# A helical minibinder against a Halobellus AhpD family protein

The starting design is a 73-residue minibinder that rests its second, third and fourth helices against an alkylhydroperoxidase AhpD family core domain-containing protein from Halobellus.

Target sequence: MARVDLLDPNESDDPDVREFAPKVTAPDGSVGKHFQAETHFPEVMMKVYEARLDLARKGDLGTELFTKLAVAVSMANECKYCTGAYAKQLSPRLGGDEATREWQLALASGDLDGDEALVIDFALDALDDPAAVTDEDFETLREACGFTDETFVELLYAVNIVSGYNRVTMATDLGYDHDYPEEWADPDSYPAGFRRSAWPS

Starting binder: SEFEELIAKNGPEAEEMFAEFKRKAIEARKNGEKLGDMEMYELFVEVLDKTNLPDSVKDEIKEGMIDYLESFH

Binder helix 2 lies along a target loop, P27 to S30. The binder's following loop and the start of helix 3 reach target K88, P92 and D179. Helix 4 runs past target R57 and R93, then sets binder F72 against the target stretch from K23 to P27.

Nothing here rests on measured affinities: the structures and binding outcomes are all predictions. Each trial mutates the template, meaning the best design so far, and is compared with it.

## The end of helix 4 and the start of helix 3

Trial 1 changes D to Q at position 37, in the loop before helix 3, and E to M at position 70, in helix 4. The pair is expected to hurt. Binder Q37 still touches target K88 but trades P92 for Q89. Binder M70 gives up a salt bridge to target R93 and adds packing against A56 and T63. This trial alone cannot say which mutation is responsible, and the starting design remains the template.

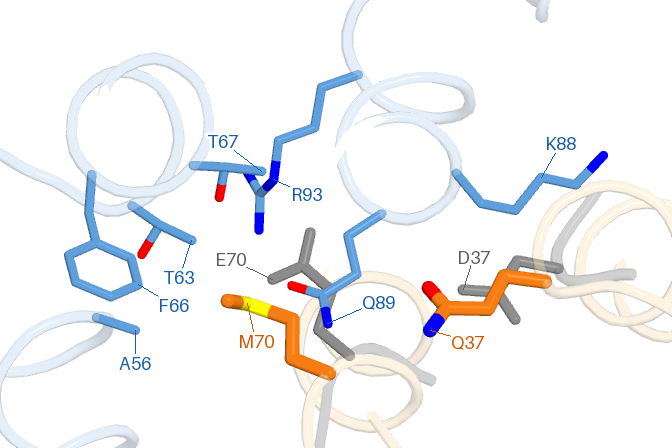
D to Q at position 37 and E to M at position 70, with old side chains gray, new ones orange, and target residues including A56, K88 and R93 blue. The close-ups each come from a single predicted structure, whose polar contacts are dashed; the text follows the consensus of the predictions, so the two can differ.

Trial 2 combines S to E at position 71 with H to N at position 73, and the result is far more likely to bind, by the model. Binder E71 keeps the backbone hydrogen bond to target Y49 and adds a salt bridge to R57, which serine cannot make. The binder's terminal N73 retains the histidine's contacts with target H34 and Q89 while gaining hydrogen bonds to R52, K88, Q89 and the backbone of A85. A small amide that both donates and accepts hydrogen bonds plausibly suits this polar corner. Binder D37 also picks up a salt bridge to target K88. The mutations share the credit, and both enter the template.

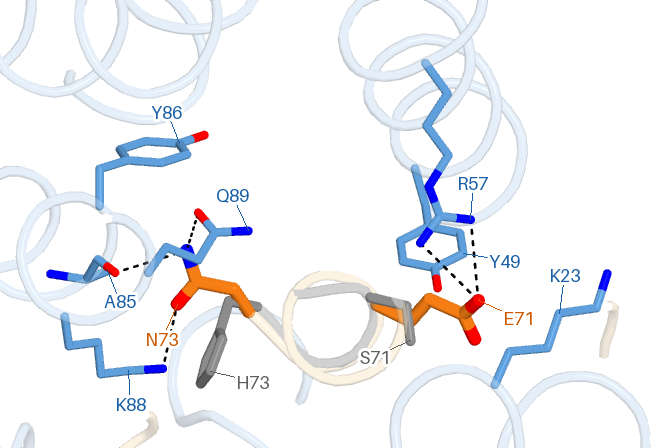
S to E at position 71 and H to N at position 73, with target Y49, R57, A85, K88 and Q89.

In trial 3, M to F at position 40 comes with Y to E at position 68, a combination expected to hurt badly. In helix 3, binder F40 extends the methionine's contact with target P27 to A26 and D28. Position 68, in helix 4, only grazes the target either way. Meanwhile binder F72 loses target K23, and binder N73 loses target A85. One of the mutations may shift how the binder's tail sits, and neither is kept.

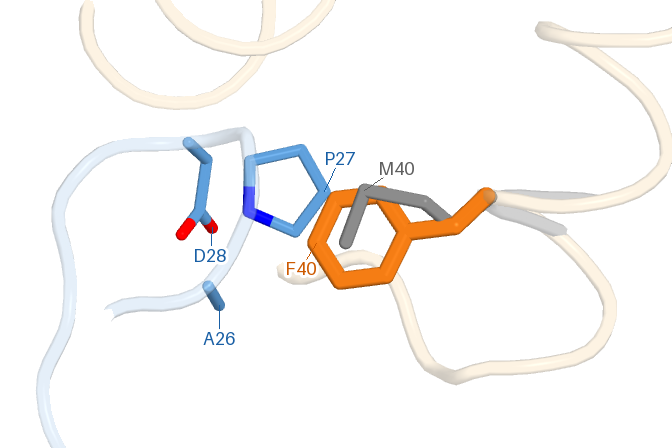
M to F at position 40, beside target A26, P27 and D28.

Trial 4 makes D to G at position 37 alone, and predicted binding is about the same. The aspartate packs against target K88 and P92 and forms a salt bridge with K88, whereas glycine hardly reaches either. That salt bridge therefore seems dispensable, as exposed ones often are. The template keeps D37.

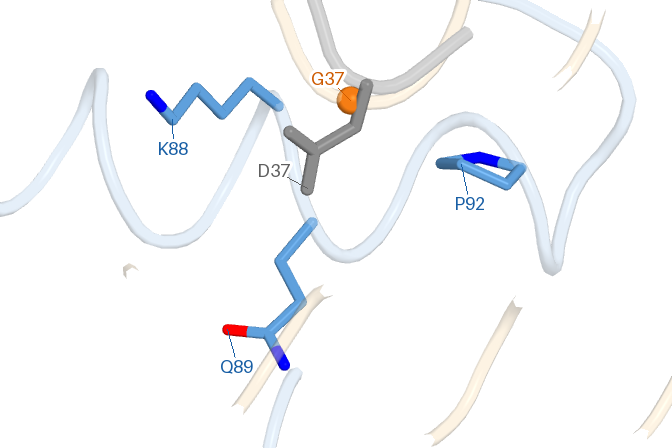
D to G at position 37, near target K88, Q89 and P92.

## Helix 2 and the loop that follows

Trial 5 pairs A to E at position 25 with R to K at position 29. The model rates this variant far less likely to bind. In the template, binder A25 sits against target D28, and binder R29 hydrogen-bonds to the backbone of target D28 and G29. The variant cannot be placed reliably, so its contacts are unknown. Glutamate might crowd and repel D28, and lysine might not replace arginine's spread of hydrogen-bond donors. Both mutations are dropped.

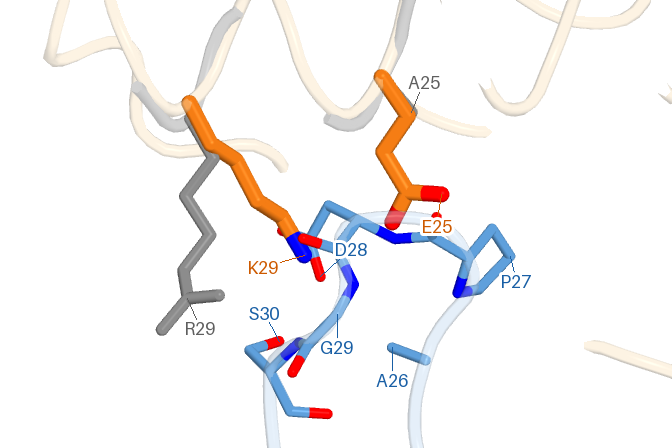
A to E at position 25 and R to K at position 29, laid onto the template's pose beside target A26 to S30.

Trial 6, K to W at position 22, is expected to hurt a great deal. Binder K22 lies against target P27, but with tryptophan there the model finds no trustworthy binding arrangement. Aromatic rings often stack well on proline, so the trouble may be a lack of room for one this large. The template is unchanged.

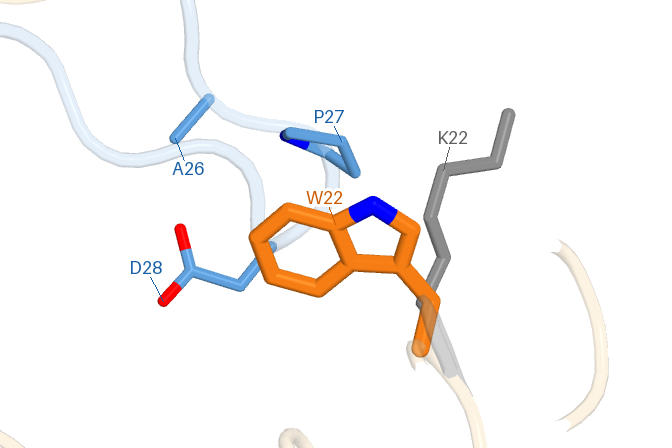
K to W at position 22, next to target A26, P27 and D28.

Trial 7 introduces D to P at position 37 and M to H at position 38, leaving the design much less likely to bind, by the model. Binder P37 keeps only packing against target K88. At the start of helix 3, binder H38 holds target P92 but exchanges G95 and G96 for S91. Target K88 now pairs with binder E39 and loses its hydrogen bond to binder N73. Proline may constrain the loop, or histidine may fit less well than flexible methionine. Neither goes forward.

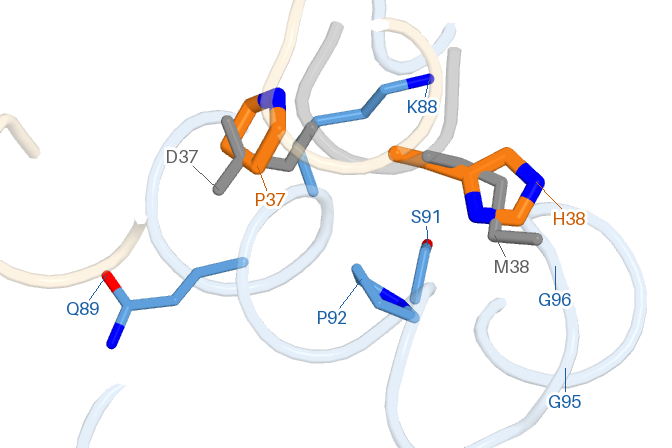
D to P at position 37 and M to H at position 38, with target K88, S91, P92, G95 and G96.

## The last turn of helix 4

Trial 8 tests E to M at position 70 by itself, and it is expected to help. The salt bridge to target R93 goes, but binder M70 keeps target Q89, packs against A56 and T63, and makes a backbone hydrogen bond to R52. A flexible nonpolar chain apparently suits this patch better than an acid does. This points toward Q37 as the problem in trial 1, although the template has changed since then. M70 joins the template.

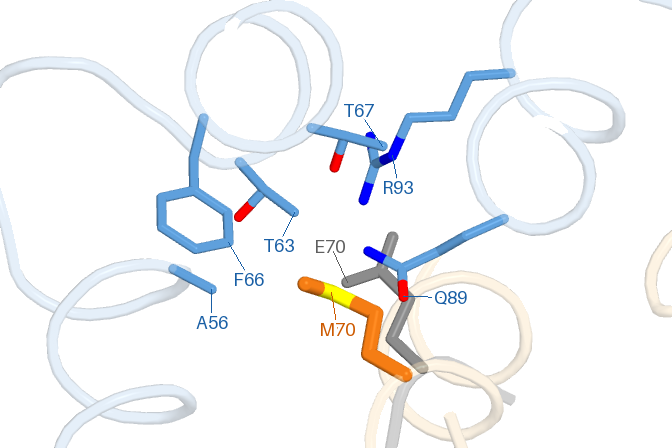
E to M at position 70, among target A56, T63, Q89 and R93.

Trial 9 puts D to G at position 37 together with E to Y at position 71, and the prediction hardly moves. Binder G37 swaps the aspartate's contacts for a backbone hydrogen bond to target D179. Binder Y71 replaces the salt bridge to target R57 with a hydrogen bond and adds packing against L53. Binder E2 now forms a salt bridge with R57, which may compensate. The template stays as it is.

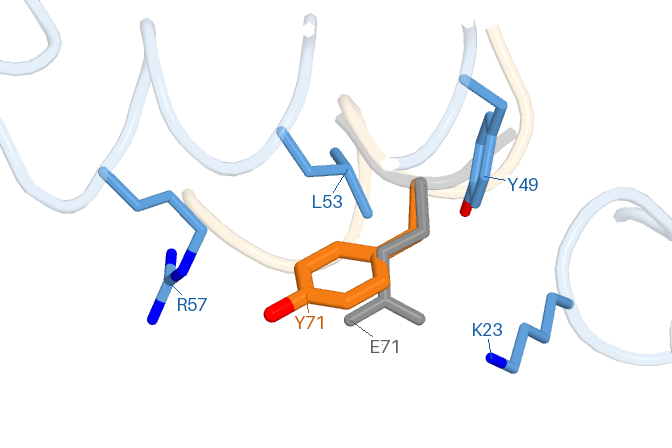
E to Y at position 71, with target K23, Y49, L53 and R57.

In trial 10, F to H at position 72 and N to D at position 73 are together expected to hurt severely. Binder F72 packs along all of target K23 to P27. Histidine packs only against T25 and A26, though it hydrogen-bonds to the backbone of K23 and T25. Binder D73 takes over the salt bridge to target K88 from binder D37, but loses hydrogen bonds to target R52, A85 and Q89. The new polar contacts seem a poor trade, and the pair is discarded.

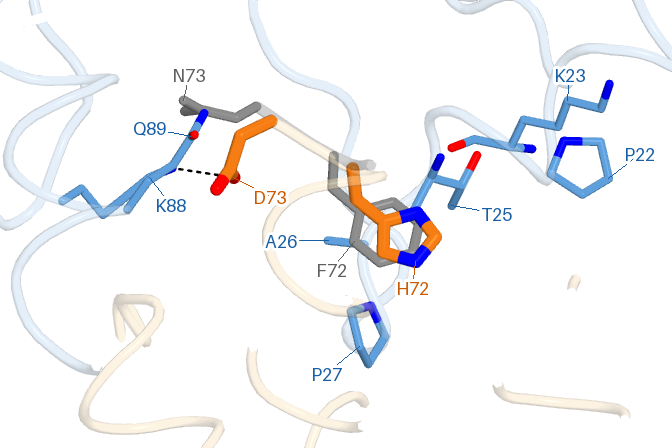
F to H at position 72 and N to D at position 73, with target K23, T25, A26, K88 and Q89.

Trial 11 makes E to K at position 71 and F to Y at position 72. By the model, binding becomes far less likely. No dependable structure of the complex emerges, so only the old contacts offer clues. Lysine puts a positive charge where glutamate pairs with target R57, and tyrosine adds a hydroxyl to a ring lying against the target loop. Either could interfere, and neither is retained.

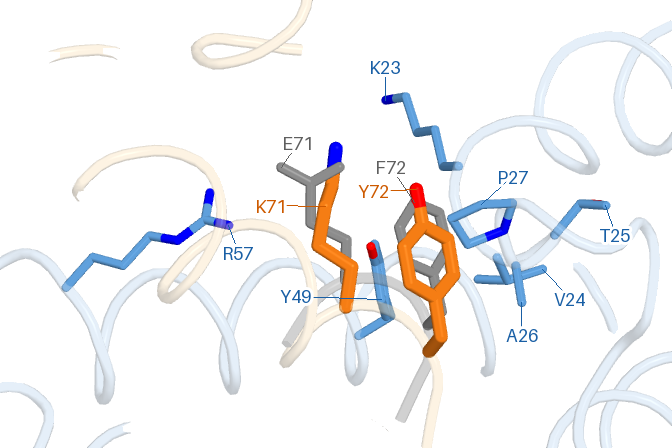
E to K at position 71 and F to Y at position 72, with target K23 to P27, Y49 and R57.

Trial 12 is F to L at position 72 alone, and is expected to hurt considerably. Binder L72 reaches target V24 and A26 but lets go of K23, T25 and P27. Nearby, binder M70 loses target T63 and Q89. Hydrophobicity alone appears insufficient, with the broad, flat ring probably needed to cover this stretch. F72 stays.

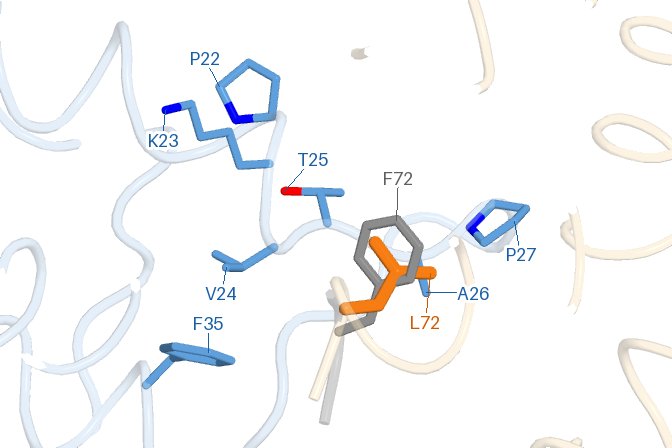
F to L at position 72, with target P22 to P27 and F35.

## The face opposite target P27 and D28

Trial 13 changes I to F at position 26 and R to K at position 29, both in helix 2. The variant is much less likely to bind, by the model. Binder F26 only brushes target D28, where isoleucine packs against it. Binder K29 still lies against target D28 and S30 but loses the hydrogen bond to the G29 backbone. Both variants carrying K29 fare poorly, which suggests the arginine matters, although neither isolates it. The template is left alone.

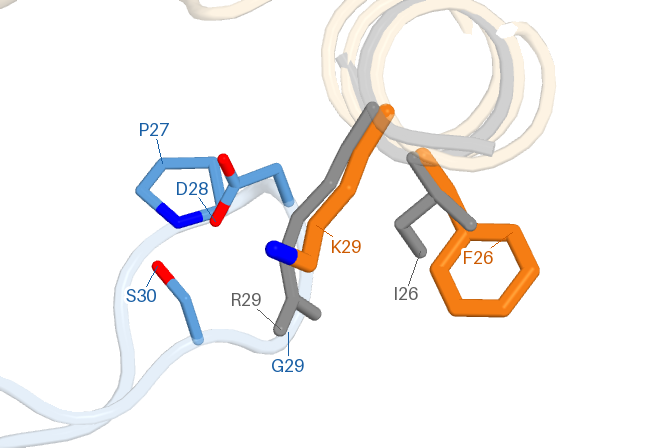
I to F at position 26 and R to K at position 29, along target P27 to S30.

Trial 14 couples F to M at position 21, in helix 2, with F to Y at position 72. This is expected to hurt a lot. Binder M21 has no consistent contact with the target, whereas the phenylalanine rests on P27. Binder Y72 keeps most of the old packing but loses target K23, and binder R29 loses its hydrogen bond to target G29. The hold on this loop may weaken from both sides, and neither mutation is adopted.

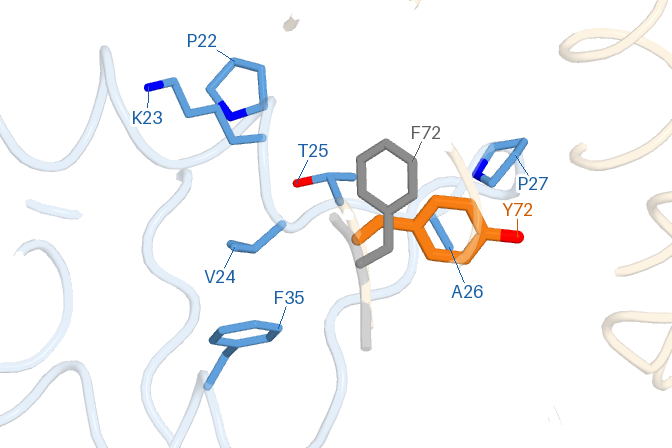
F to Y at position 72, with target P22 to P27 and F35.

With I to K at position 26 and D to G at position 37, trial 15 gives a design more likely to bind, by the model. Binder K26 packs against target D28 as isoleucine does; the opposite charges may attract, though no salt bridge appears. Binder G37 gives up target K88 and P92, while the backbones of binder G37 and E39 both hydrogen-bond to target D179. The close approach of like charges between E39 and D179 also disappears. Glycine may let the loop settle against D179, but it brings no gain in trials 4 and 9, so the benefit could lie with K26 or the combination. Both enter the template.

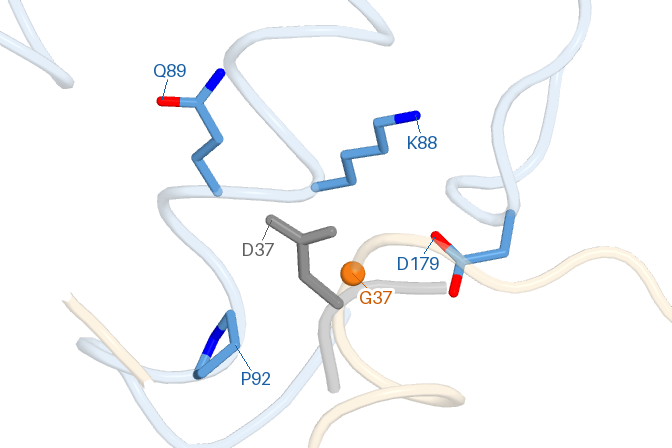
D to G at position 37, with target K88, Q89, P92 and D179.

## Along helix 4 to the terminus

Trial 16, D to N at position 67, is expected to make little difference. Binder N67 preserves the backbone hydrogen bond to target R57 and turns the salt bridge with R93 into a hydrogen bond. A neutral partner of similar shape seems adequate here. The template retains D67.

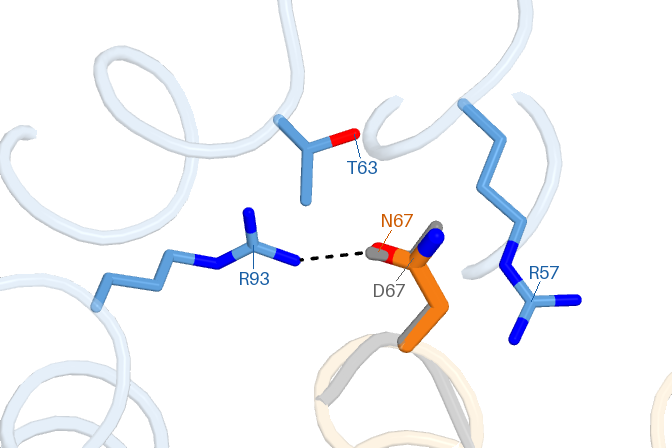
D to N at position 67, near target R57, T63 and R93.

Trial 17 makes L to V at position 69 and N to G at position 73, and the model finds binding far less likely. Binder V69 touches target Q89 in place of P92. Binder G73 keeps only the backbone hydrogen bond to target H34, losing R52, K88 and Q89. The backbone bonds from binder G37 and E39 to target D179 vanish as well. Stripping the terminal polar network is a plausible cause, though valine, a poorer helix former than leucine, may contribute. Both are set aside.

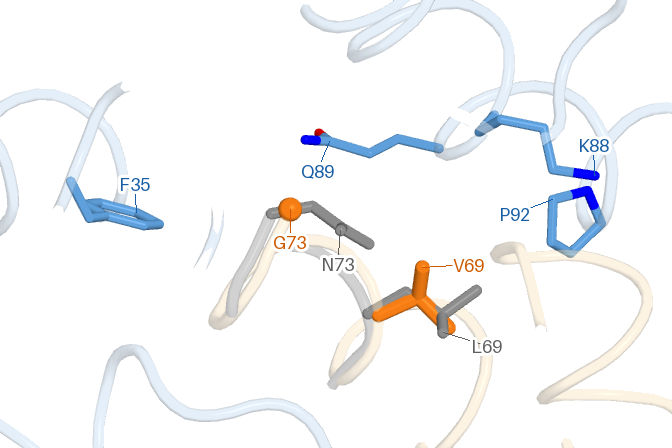
L to V at position 69 and N to G at position 73, with target F35, K88, Q89 and P92.

In trial 18, E to Q at position 71 is expected to hurt sharply. Binder Q71 keeps the backbone bond to target Y49, but leaves R57 and hydrogen-bonds to the backbone of K23. Since glutamine is nearly the same size as glutamate, the lost hold on R57 is the likely cause. That fits trial 9, where uncharged tyrosine is tolerated but still engages R57. E71 remains.

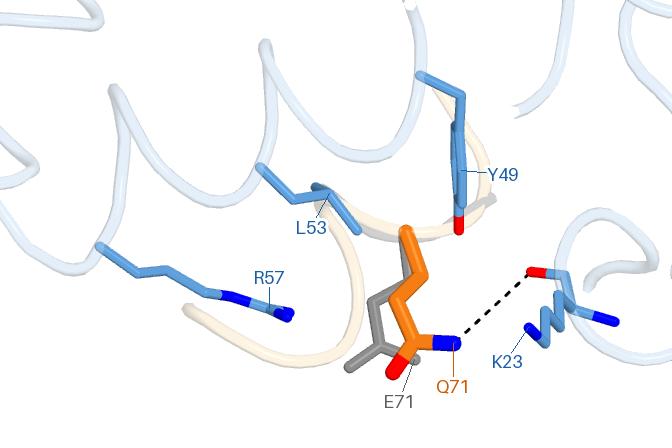
E to Q at position 71, with target K23, Y49, L53 and R57.

## The whole interface

The best design overall is the template from trial 15, carrying K26, G37, M70, E71 and N73. By the model it is far more likely to bind than the start, and its interface is predicted with confidence.

Final binder: SEFEELIAKNGPEAEEMFAEFKRKAKEARKNGEKLGGMEMYELFVEVLDKTNLPDSVKDEIKEGMIDYLMEFN

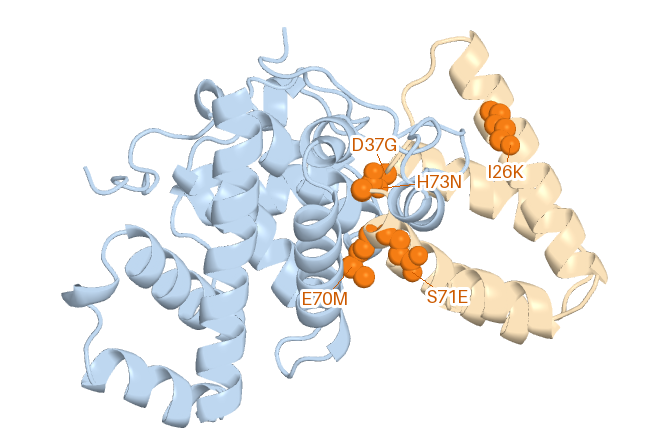
The final complex, with the target pale blue, the binder pale orange, and side chains that differ from the start as orange spheres.

The predictions favor a binder anchored by its last four residues. Position 70 does best with a flexible nonpolar chain against target A56 and T63, and position 71 with a side chain that engages target R57, such as glutamate. Position 72 favors phenylalanine against target V24, A26 and P27. Position 73 appears to favor a small amide beside target K88 and Q89, though that evidence comes from paired mutations.

With the same caveat, the predictions favor keeping binder F21 on target P27, a small residue at binder position 25, binder R29 on the target loop's backbone and binder M38 on target P92, along with binder K26 and G37 together. The salt bridges from binder positions 37, 67 and 70 look dispensable. The clearest things to avoid are tryptophan at 22, glutamine at 71 and leucine at 72, each expected to hurt greatly on its own. Like charges facing target D28 or R57 also look risky.